# Side-chain swaps in an antibody against phosphomevalonate dehydratase

The target was the phosphomevalonate dehydratase small subunit from Methanococcoides burtonii: MVTIKIECRTIARGVAEGEVLLSEDALSFLGNVDPKTGVVVDPGHAIYGECIRDKILVFPHGKGSTVGSYVIYQLKKNNVSPAAMINIDSEPIVAVGAIISDIPLVDRLDKDPFTIFKNGDRVKVDSTSGFVELMDR

The starting antibody Fv, with heavy (HC) and light (LC) chains each numbered sequentially, was: VH: QVQLQESGPGLVKPSQTLSLTCSFSGFSLSTSIVDVGWIRQPSGKGLEWLAYINWADDKDYNPSLKSRLTISKDTSKNQVSLKITSVTAADTAVYFCARLTMMGYDYWGQGTLVTVSS VL: DIQMTQSTSSLSASVGDRVTITCRASQRISEYLAWYQQKPGKAVKLLIYYASQLHSGVPSRFSGSGSGTDYTLTISSLQQEDFATYFCQQLYSESFTFGQGTKLEIK

Predicted complex (target, then binder):
């Protein structure tokens, strides 16, 4: 087994492992994601119909209303949140949501996550130590 | 201390564009994780949410009014503006601006009355 | 749009009374429910957020409860300054709709 470690910036501490789900589109948690199911419900979104539950969710950044931080919290309370999140450059809505929900969040990876990851890759996010590990290839 | 104040034309004729400005102090859209939104209240009736704009220029509108609404900001002046096109008597209301946090609309302006009349 | 219904438009009560105001959503809103107080000539005040959390500076006689579609605001011992109109609002999805309001009047 060959692992690849990528250095990153810690936004919300924690460690999680799971299957990658890539979204080229930014996410507005209020409106794009159903807080009861974790399913992306906006038909125009790049990952429409996908469930984010237990995924390593990779997306460029959040957008939309500051209420979106509470949507992330409700996803956690409903057991349908991502296992961890990876951004290109995190914005405050997702950062606050991740922190209050105890969901690991990193950004500014030393390698572009949209280049090095594929959907279905197994990835460990060690936000506490500032690394992401690509485990299955 | 957080304060918001609306200003508007008072009287607008049907089919014209209604322009409103929210001036605020005690926070900045460039440094705070908040939205500024618009809510209206026709005389003797309930509150109707219209729109928000956040610090990153993300915005959204009441779906039933979306084609007539435009929200914008001037962060350097601490101002948010709302335009409503093609107004009718149904747009007569008190218009409020308010600050939205993840908790709700925690600070409101006093409101400004706009009457649409020939 | 999520419809918010406050079935009682006006309620009469006396100082010292326990008052309950109800609000029903047309679908589950996951406790994304706020309560506001509106008085003539005064700015609207946030009382309760996330269905049950007391906003800073709000007297402890105010409380909120509920889940799913059914929510309540309770004033445990009504004071002179509590005569006002009360609105609920859902913050679950845009368009962030409000209830019609319940006017609390002196008996």
């Amino acid at each position: 087994m060959v692992t690849i470690k990528i250095e990153c910036r810690t936004i919300a501490r924690g460690v999680a492992e799971g299957e990658v789900l890539l979204s080229e589109d930014a996410l507005s948690f209020l409106g794009n994601v159903d807080p009861k199911t974790g399913v992306v419900v906006d038909p125009g979104h790049a990952i429409y119909g996908e469930c984010i539950r237990d995924k390593i969710l990779v997306f460029p950044h959040g957008k939309g209303s500051t209420v979106g931080s509470y949507v992330i919290y409700q996803l956690k309370k409903n057991n349908v949140s991502p296992a961890a999140m990876i951004n290109i450059d995190s914005e405050p809505i997702v950062a606050v949501g991740a922190i209050i929900s105890d969901i690991p969040l990193v950004d500014r990876l030393d390698k572009d996550p949209f280049t090095i990851f594929k959907n279905g890759d197994r990835v460990k996010v060690d936000s506490t130590s500032g690394f992401v590990e690509l485990m299955d290839r | 201390q957080v304060q918001l104040q609306e200003s508007g034309p008072g009287l607008v004729k049907p089919s014209q564009t209604l322009s409103l400005t929210c001036s605020f102090s005690g926070f900045s859209l460039s440094t705070s994780i908040v939205d500024v939104g618009w809510i209206r209240q026709p005389s003797g009736k309930g509150l109707e949410w219209l729109a928000y704009i956040n610090w990153a220029d993300d915005k959204d509108y009441n779906p039933s009014l979306k084609s007539r609404l435009t929200i914008s900001k001037d962060t350097s002046k601490n101002q948010v503006s709302l335009k409503i096109t093609s107004v009718t008597a149904a747009d007569t209301a008190v218009y409020f601006c308010a600050r939205l946090t993840m908790m709700g609309y925690d600070y409101w302006g006093q409101g400004t009355l706009v009457t649409v009349s020939s | 749009d999520i419809q918010m219904t406050q079935s009682t438009s006006s309620l009469s009560a006396s100082v010292g009374d326990r008052v309950t105001i109800t609000c029903r959503a047309s679908q589950r809103i996951s406790e994304y429910l706020a309560w506001y107080q509106q008085k003539p000539g005064k700015a609207v005040k946030l009382l309760i957020y996330y269905a049950s959390q007391l906003h800073s500076g709000v007297p402890s006689r105010f409380s909120g409860s509920g889940s799913g579609t059914d929510y309540t605001l309770t004033i445990s011992s009504l004071q002179q300054e509590d005569f006002a109109t009360y609105f609920c609002q859902q913050l679950y999805s845009e368009s962030f709709t409000f209830g019609q309001g319940t006017k609390l009047e002196i008996k």

All structures and binding effects described here were computed, and none was measured.

## Variant 1: HC V34Y + HC N54Y + LC R28E + LC Y49L

These four swaps ranked worse than the starting design. HC N54, in CDR-H2, had hydrogen-bonded to the backbone of target G64, while the other positions made little or no contact. Tyrosine may have been too bulky there, but no reliable structure emerged to support that inference.

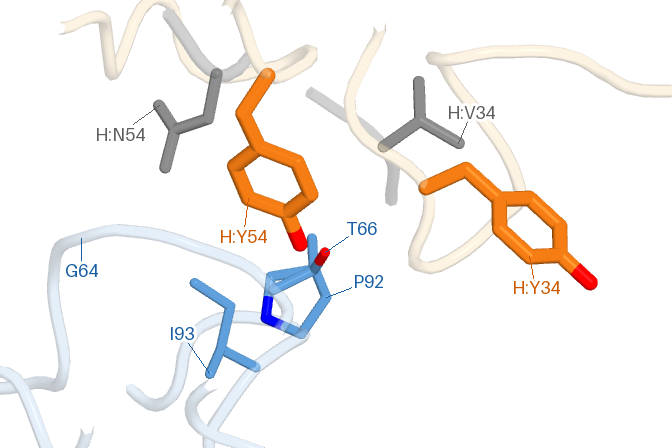
HC N54Y and HC V34Y are shown with target G64, T66, P92 and I93, with old side chains gray, new ones orange and target residues blue. In every panel, a dashed line is a polar contact in that particular model; the text follows the consensus of the predictions, so the two can differ.

## Variant 2: HC D58E

HC D58E probably ranked worse than the start and was not kept. The longer glutamate preserved the packing against target K63 and the hydrogen bond to the G64 backbone, but stopped packing against G64. Gains and losses elsewhere left the cause unclear.

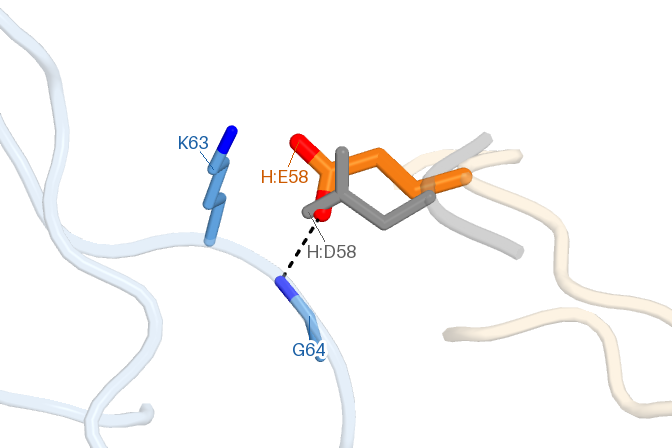
HC D58E is shown beside target K63 and G64.

## Variant 3: HC I33L + HC D35N + LC R28Y + LC S93M

This combination was predicted to destabilize the complex greatly. In CDR-H1, HC I33 had rested against target P92, and HC D35 had hydrogen-bonded to target S65 and the T66 backbone. Both LC positions were peripheral. Neutral asparagine may accept those bonds less well than aspartate, although the new arrangement was too uncertain to interpret.

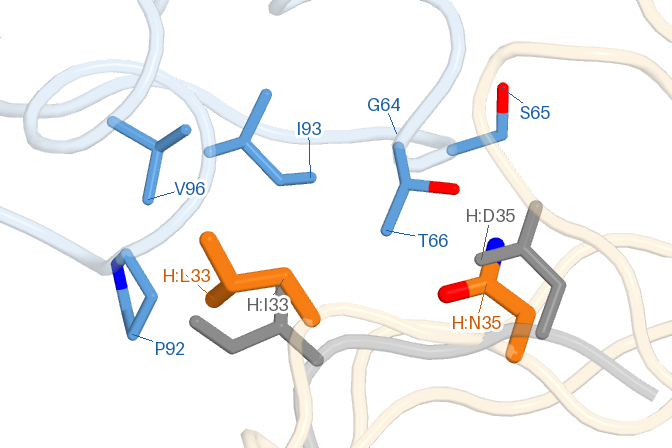
HC I33L and HC D35N appear with target G64, S65, T66, P92, I93 and V96.

## Variant 4: HC W55Y + HC M103V + LC Y32M + LC Q53E

With these swaps, the antibody was predicted to bind far more tightly and became the running best. HC W55 had lain against target E91 and P92, whereas the smaller tyrosine met T66, P92 and I93. In CDR-L1, LC Y32M exchanged the target's helical Y70, V71 and Q74 for loop residue P35, and nearby LC S30 gained a hydrogen bond to target D34.

HC V103 made no lasting contact, and LC E53 only grazed target Y70. Slimmer side chains at HC 55 and LC 32 may have let the loops settle better, but no swap was isolated.

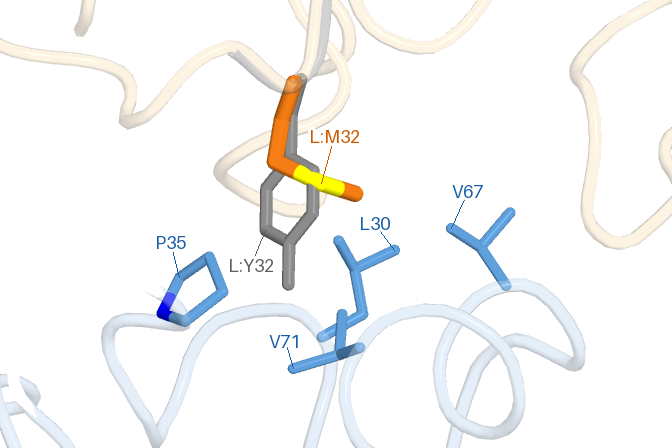
LC Y32M is shown with target L30, P35, V67 and V71, with the old binder superimposed on the new pose.

## Variant 5: HC D58E + LC S93T

The pair ranked slightly better and was carried forward. HC E58 kept the hydrogen bond to the target G64 backbone and shifted its packing from G64 to K63. In CDR-L3, LC T93 brushed target L30 and G31, where serine had made no consistent contact. Given variant 2, the gain may reflect the threonine or the changed background.

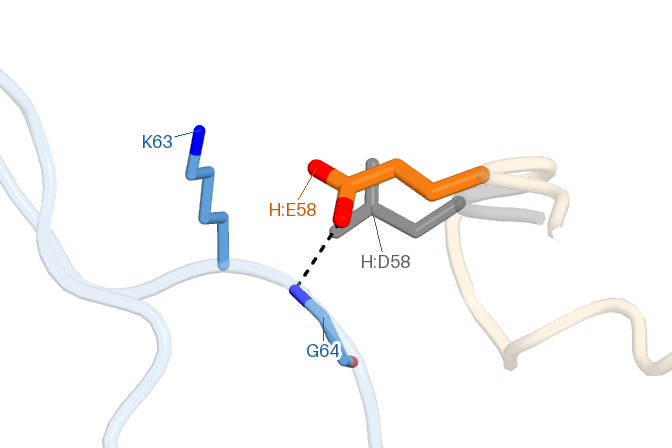
HC D58E appears next to target K63 and G64.

## Variant 6: HC D60E + LC S30Y

Much weaker binding was predicted for this pair. HC 60 stayed clear of the target. LC Y30 retained serine's contacts with target D34, P35 and K36 and added packing against D34, yet HC L100 lost its backbone hydrogen bond to target T66, and HC D35 and HC M102 lost some packing. The large ring may have shifted the whole antibody.

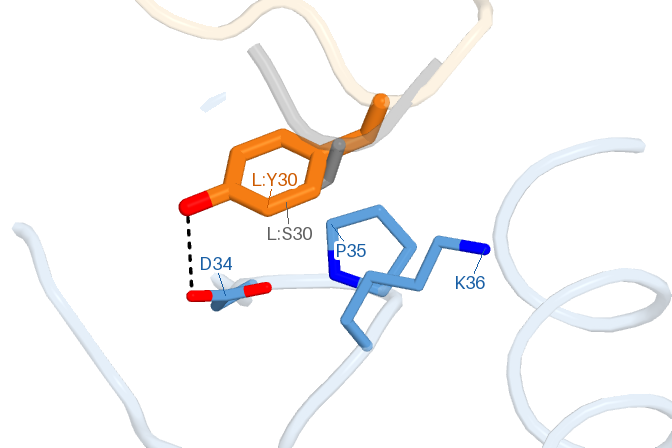
LC S30Y is drawn with target D34, P35 and K36.

## Variant 7: HC L100N + HC M102L

These CDR-H3 swaps ranked about level with the running best and were not kept. HC N100 lost leucine's packing against target V67 but kept the bond to T66, which uses the binder's backbone. HC L102 only skimmed the surface, whereas methionine had pressed against target S69, Y70 and I100. New contacts, including HC V103 with target Y70, may have compensated.

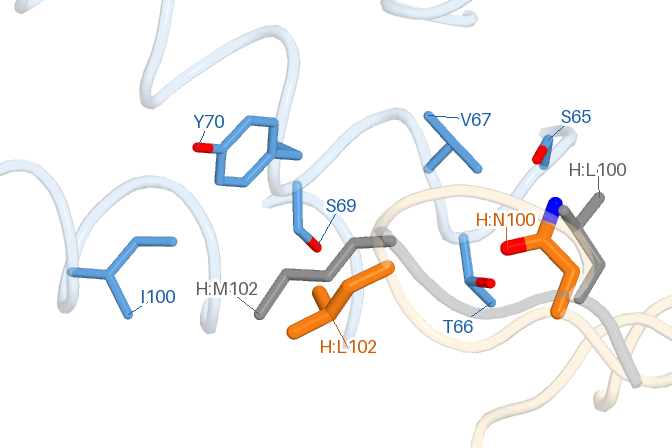
HC M102L and HC L100N appear with target S65, T66, V67, S69, Y70 and I100.

## Variant 8: HC D35T + HC Y52T + LC Y50L + LC F96N

This set ranked far worse. HC D35 and HC Y52 had supplied hydrogen bonds to the target's S65–T66 segment, while LC Y50 covered target Y70 and LC F96 met target L30. Removing the carboxylate and the aromatic rings plausibly stripped away both polar and nonpolar support, though the variant could not be placed reliably.

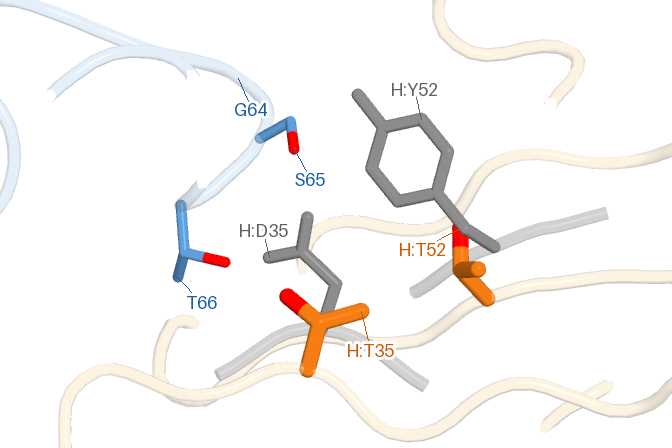
HC D35T and HC Y52T are shown with target G64, S65 and T66.

## Variant 9: HC I33L + HC V34Y + LC Y92F + LC T93S

Predicted binding was essentially unchanged, so the running best stood. Lacking a hydroxyl, LC F92 lost the hydrogen bond to target D34 but kept its backbone bond to G31. HC L33 traded packing against target P92 for a backbone hydrogen bond to T66. HC 34 and LC 93 remained marginal, and the exchanges apparently balanced.

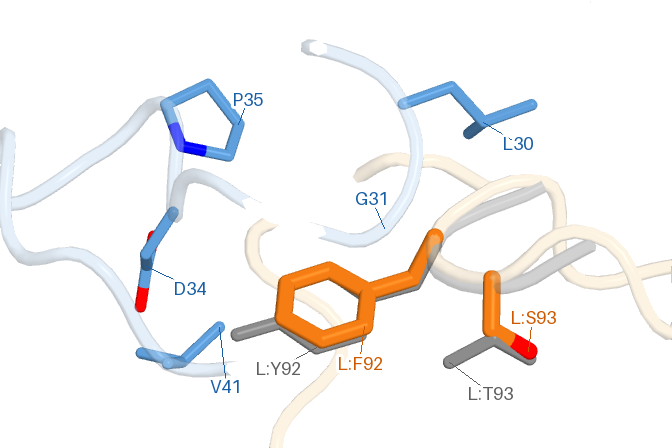
LC Y92F and LC T93S appear with target L30, G31, D34, P35 and V41.

## Variant 10: HC T101G

HC T101G was predicted to stabilize the complex and joined the running best. Both residues only brushed target T66 and V67, so direct contact did not explain the gain. Nearby HC V103 now packed against target Y70, while HC Y55 lost its packing against target T66. Glycine permits backbone angles that threonine resists, which may have eased the fit of CDR-H3.

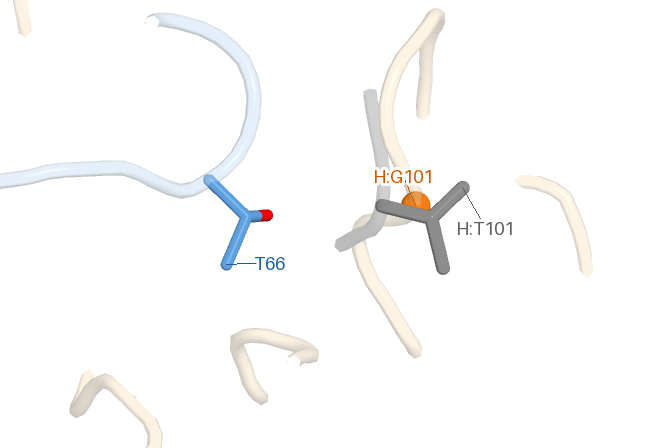
HC T101G is shown beside target T66.

## Variant 11: HC A56S + HC G101S + HC M102E + LC H55Q

The variant carrying these swaps was predicted to bind more weakly. HC E102 kept methionine's contact with target Y70 but lost S69. HC S101 touched the target as lightly as glycine had, and the other positions stayed out of contact. Placing a charge against the helix, or losing glycine's flexibility, could have been responsible.

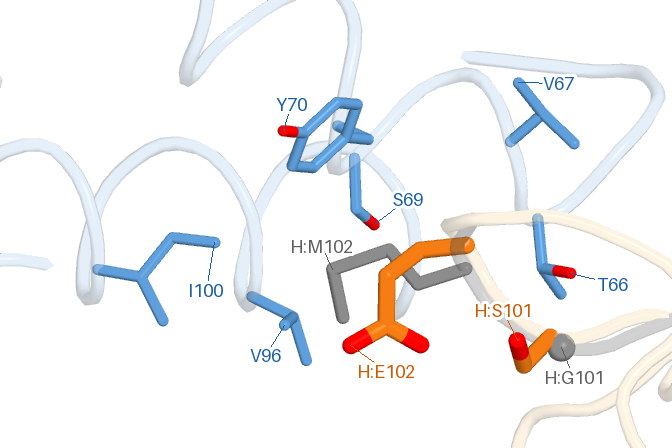
HC M102E and HC G101S are drawn with target T66, V67, S69, Y70, V96 and I100.

## Variant 12: HC V34Y + HC V103F

The ranking hardly moved with this pair, which was not retained. HC F103 lay against target Y70 as valine had, suggesting that extra bulk added little. HC Y34 lost valine's faint contact with target T66. Elsewhere, a backbone hydrogen bond to T66 passed from HC L100 to HC I33.

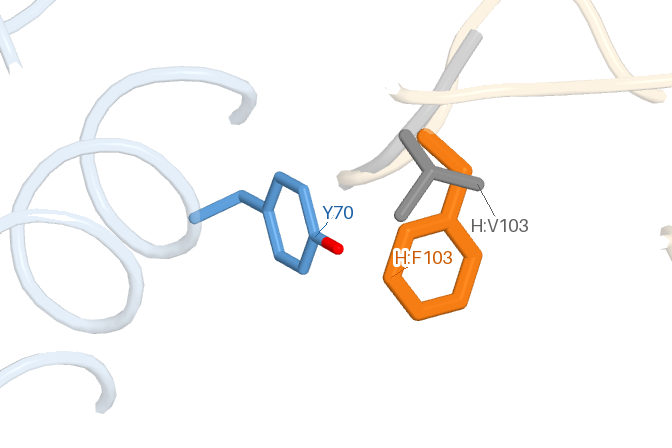
HC V103F appears beside target Y70.

## Variant 13: HC I33L

HC I33L left predicted stability about the same, and isoleucine stayed. Leucine preserved the contact with target P92 and also reached T66 and V96. Either aliphatic shape seemed to suit this patch, and the broader contact brought no evident benefit.

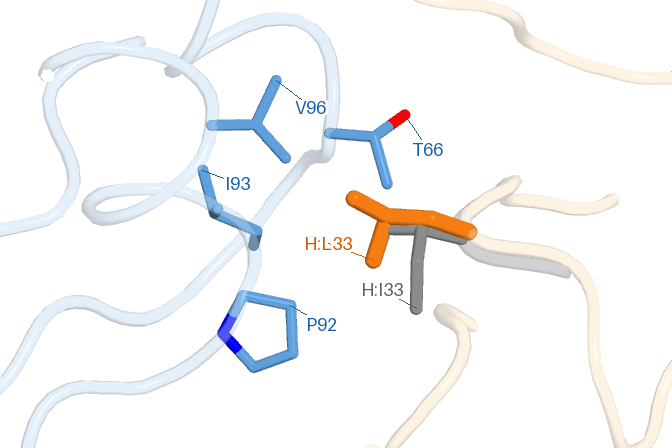
HC I33L is shown with target T66, P92, I93 and V96.

## Variant 14: LC M32Y + LC T93Y

Together, these tyrosines were predicted to destabilize the complex severely. LC Y32 kept target P35 and added V71 and Q74, while LC Y93, like threonine, only grazed target L30 and G31. However, LC Y92 lost its backbone bond to target G31, and LC Y49 and LC S30 lost packing. The rings may have displaced their neighbors, consistent with variant 4.

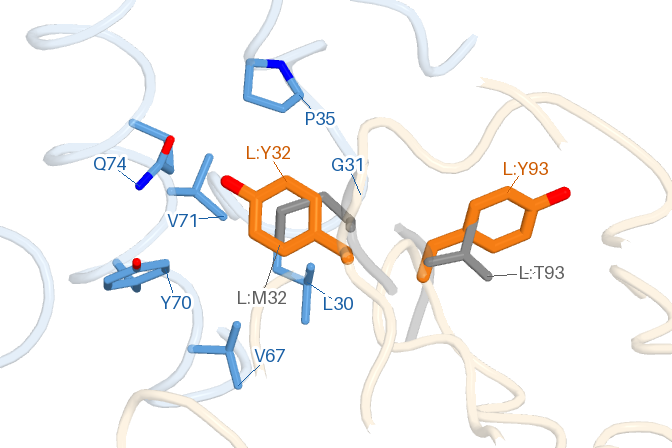
LC M32Y and LC T93Y appear with target L30, G31, P35, V67, Y70, V71 and Q74.

## Variant 15: HC E58W + LC S30K + LC Y50H + LC T93L

These swaps ranked far worse than the running best. LC K30 lost serine's hydrogen bond to target D34 and brought a positive charge close to target K36. LC H50, in CDR-L2, still met target Y70 but lacked tyrosine's bonds to Q74 and N78. HC W58 gained packing but lost the bond to target G64, and LC 93 stayed marginal. Repulsion and lost hydrogen bonds likely both contributed.

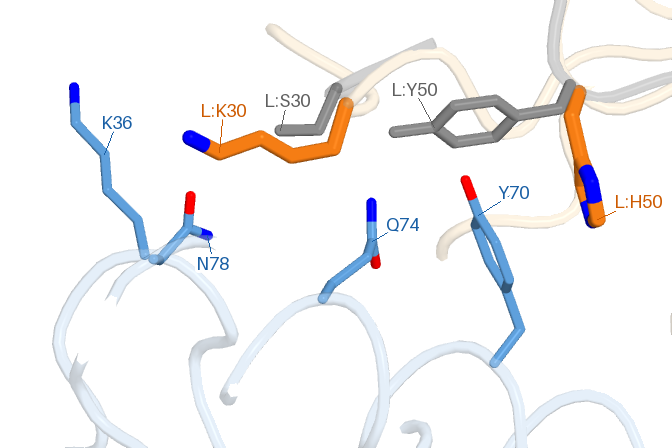
LC S30K and LC Y50H are shown with target K36, Y70, Q74 and N78, with the old binder overlaid on the new pose.

## Variant 16: LC L91I + LC E94I

Weaker binding was predicted for this CDR-L3 pair. LC E94 had lain against target L30 and hydrogen-bonded to S28 and the S65 backbone, and nonpolar isoleucine kept none of this. LC L91I lost only a faint contact with target V67, making the glutamate's removal the likelier cause.

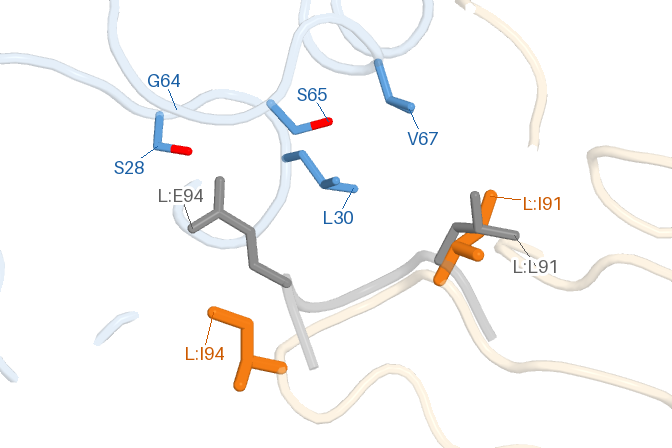
LC E94I and LC L91I are drawn with target S28, L30, G64, S65 and V67.

## Variant 17: HC N54H + LC M32I + LC Y49S + LC F96T

This combination was predicted to bind far more weakly. HC H54 kept the bond to target G64, and LC I32 still met target P35. However, shrinking framework residue LC Y49 and CDR-L3 residue LC F96 removed their packing against target Y70 and L30, respectively. HC D35 also lost its bond to target S65, so the penalty may have involved both chains.

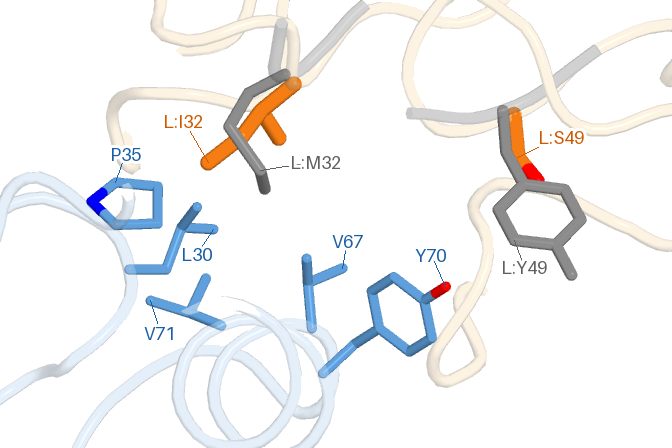
LC M32I and LC Y49S appear with target L30, P35, V67, Y70 and V71.

## HC W55Y + HC D58E + HC T101G + HC M103V + LC Y32M + LC Q53E + LC S93T

Variant 10, which inherited the swaps of variants 4 and 5, was best overall and ranked far better than the start.

Its sequence was: VH: QVQLQESGPGLVKPSQTLSLTCSFSGFSLSTSIVDVGWIRQPSGKGLEWLAYINYADEKDYNPSLKSRLTISKDTSKNQVSLKITSVTAADTAVYFCARLGMVGYDYWGQGTLVTVSS VL: DIQMTQSTSSLSASVGDRVTITCRASQRISEMLAWYQQKPGKAVKLLIYYASELHSGVPSRFSGSGSGTDYTLTISSLQQEDFATYFCQQLYTESFTFGQGTKLEIK

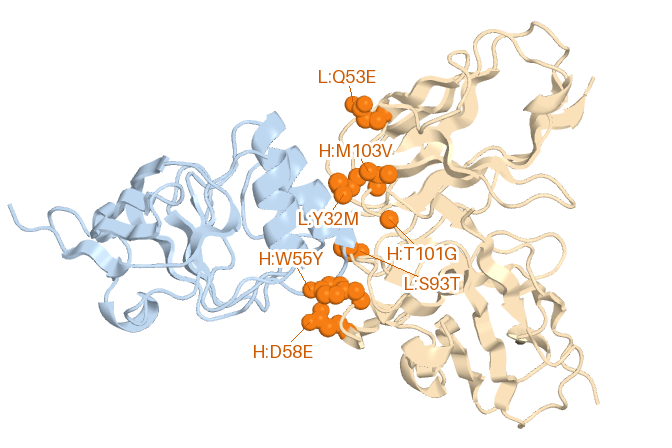
The final complex is shown with the target pale blue, the binder pale orange and side chains that differ from the start as orange spheres.

The predictions favored hydrogen-bonding partners for the target's G64–T66 segment: carboxylates at HC 35, HC 58 and LC 94, together with HC Y52 and HC N54. Around these, they favored aliphatic or aromatic packing, with HC I33 and HC Y55 on target P92, LC F96 on target L30, and HC M102, HC V103, LC Y49 and LC Y50 on target Y70. Near target D34–K36, they preferred a small polar residue at LC 30 and flexible methionine at LC 32.

Glycine at HC 101 was the only improvement isolated by a single swap, so the other preferences remained inferences. With that caution, the predictions argued against bulk at LC 30 or LC 93, tyrosine at LC 32, positive charge near target K36, glutamate at HC 102, and removal of the interface's carboxylates or its aromatic cover over target Y70 and L30.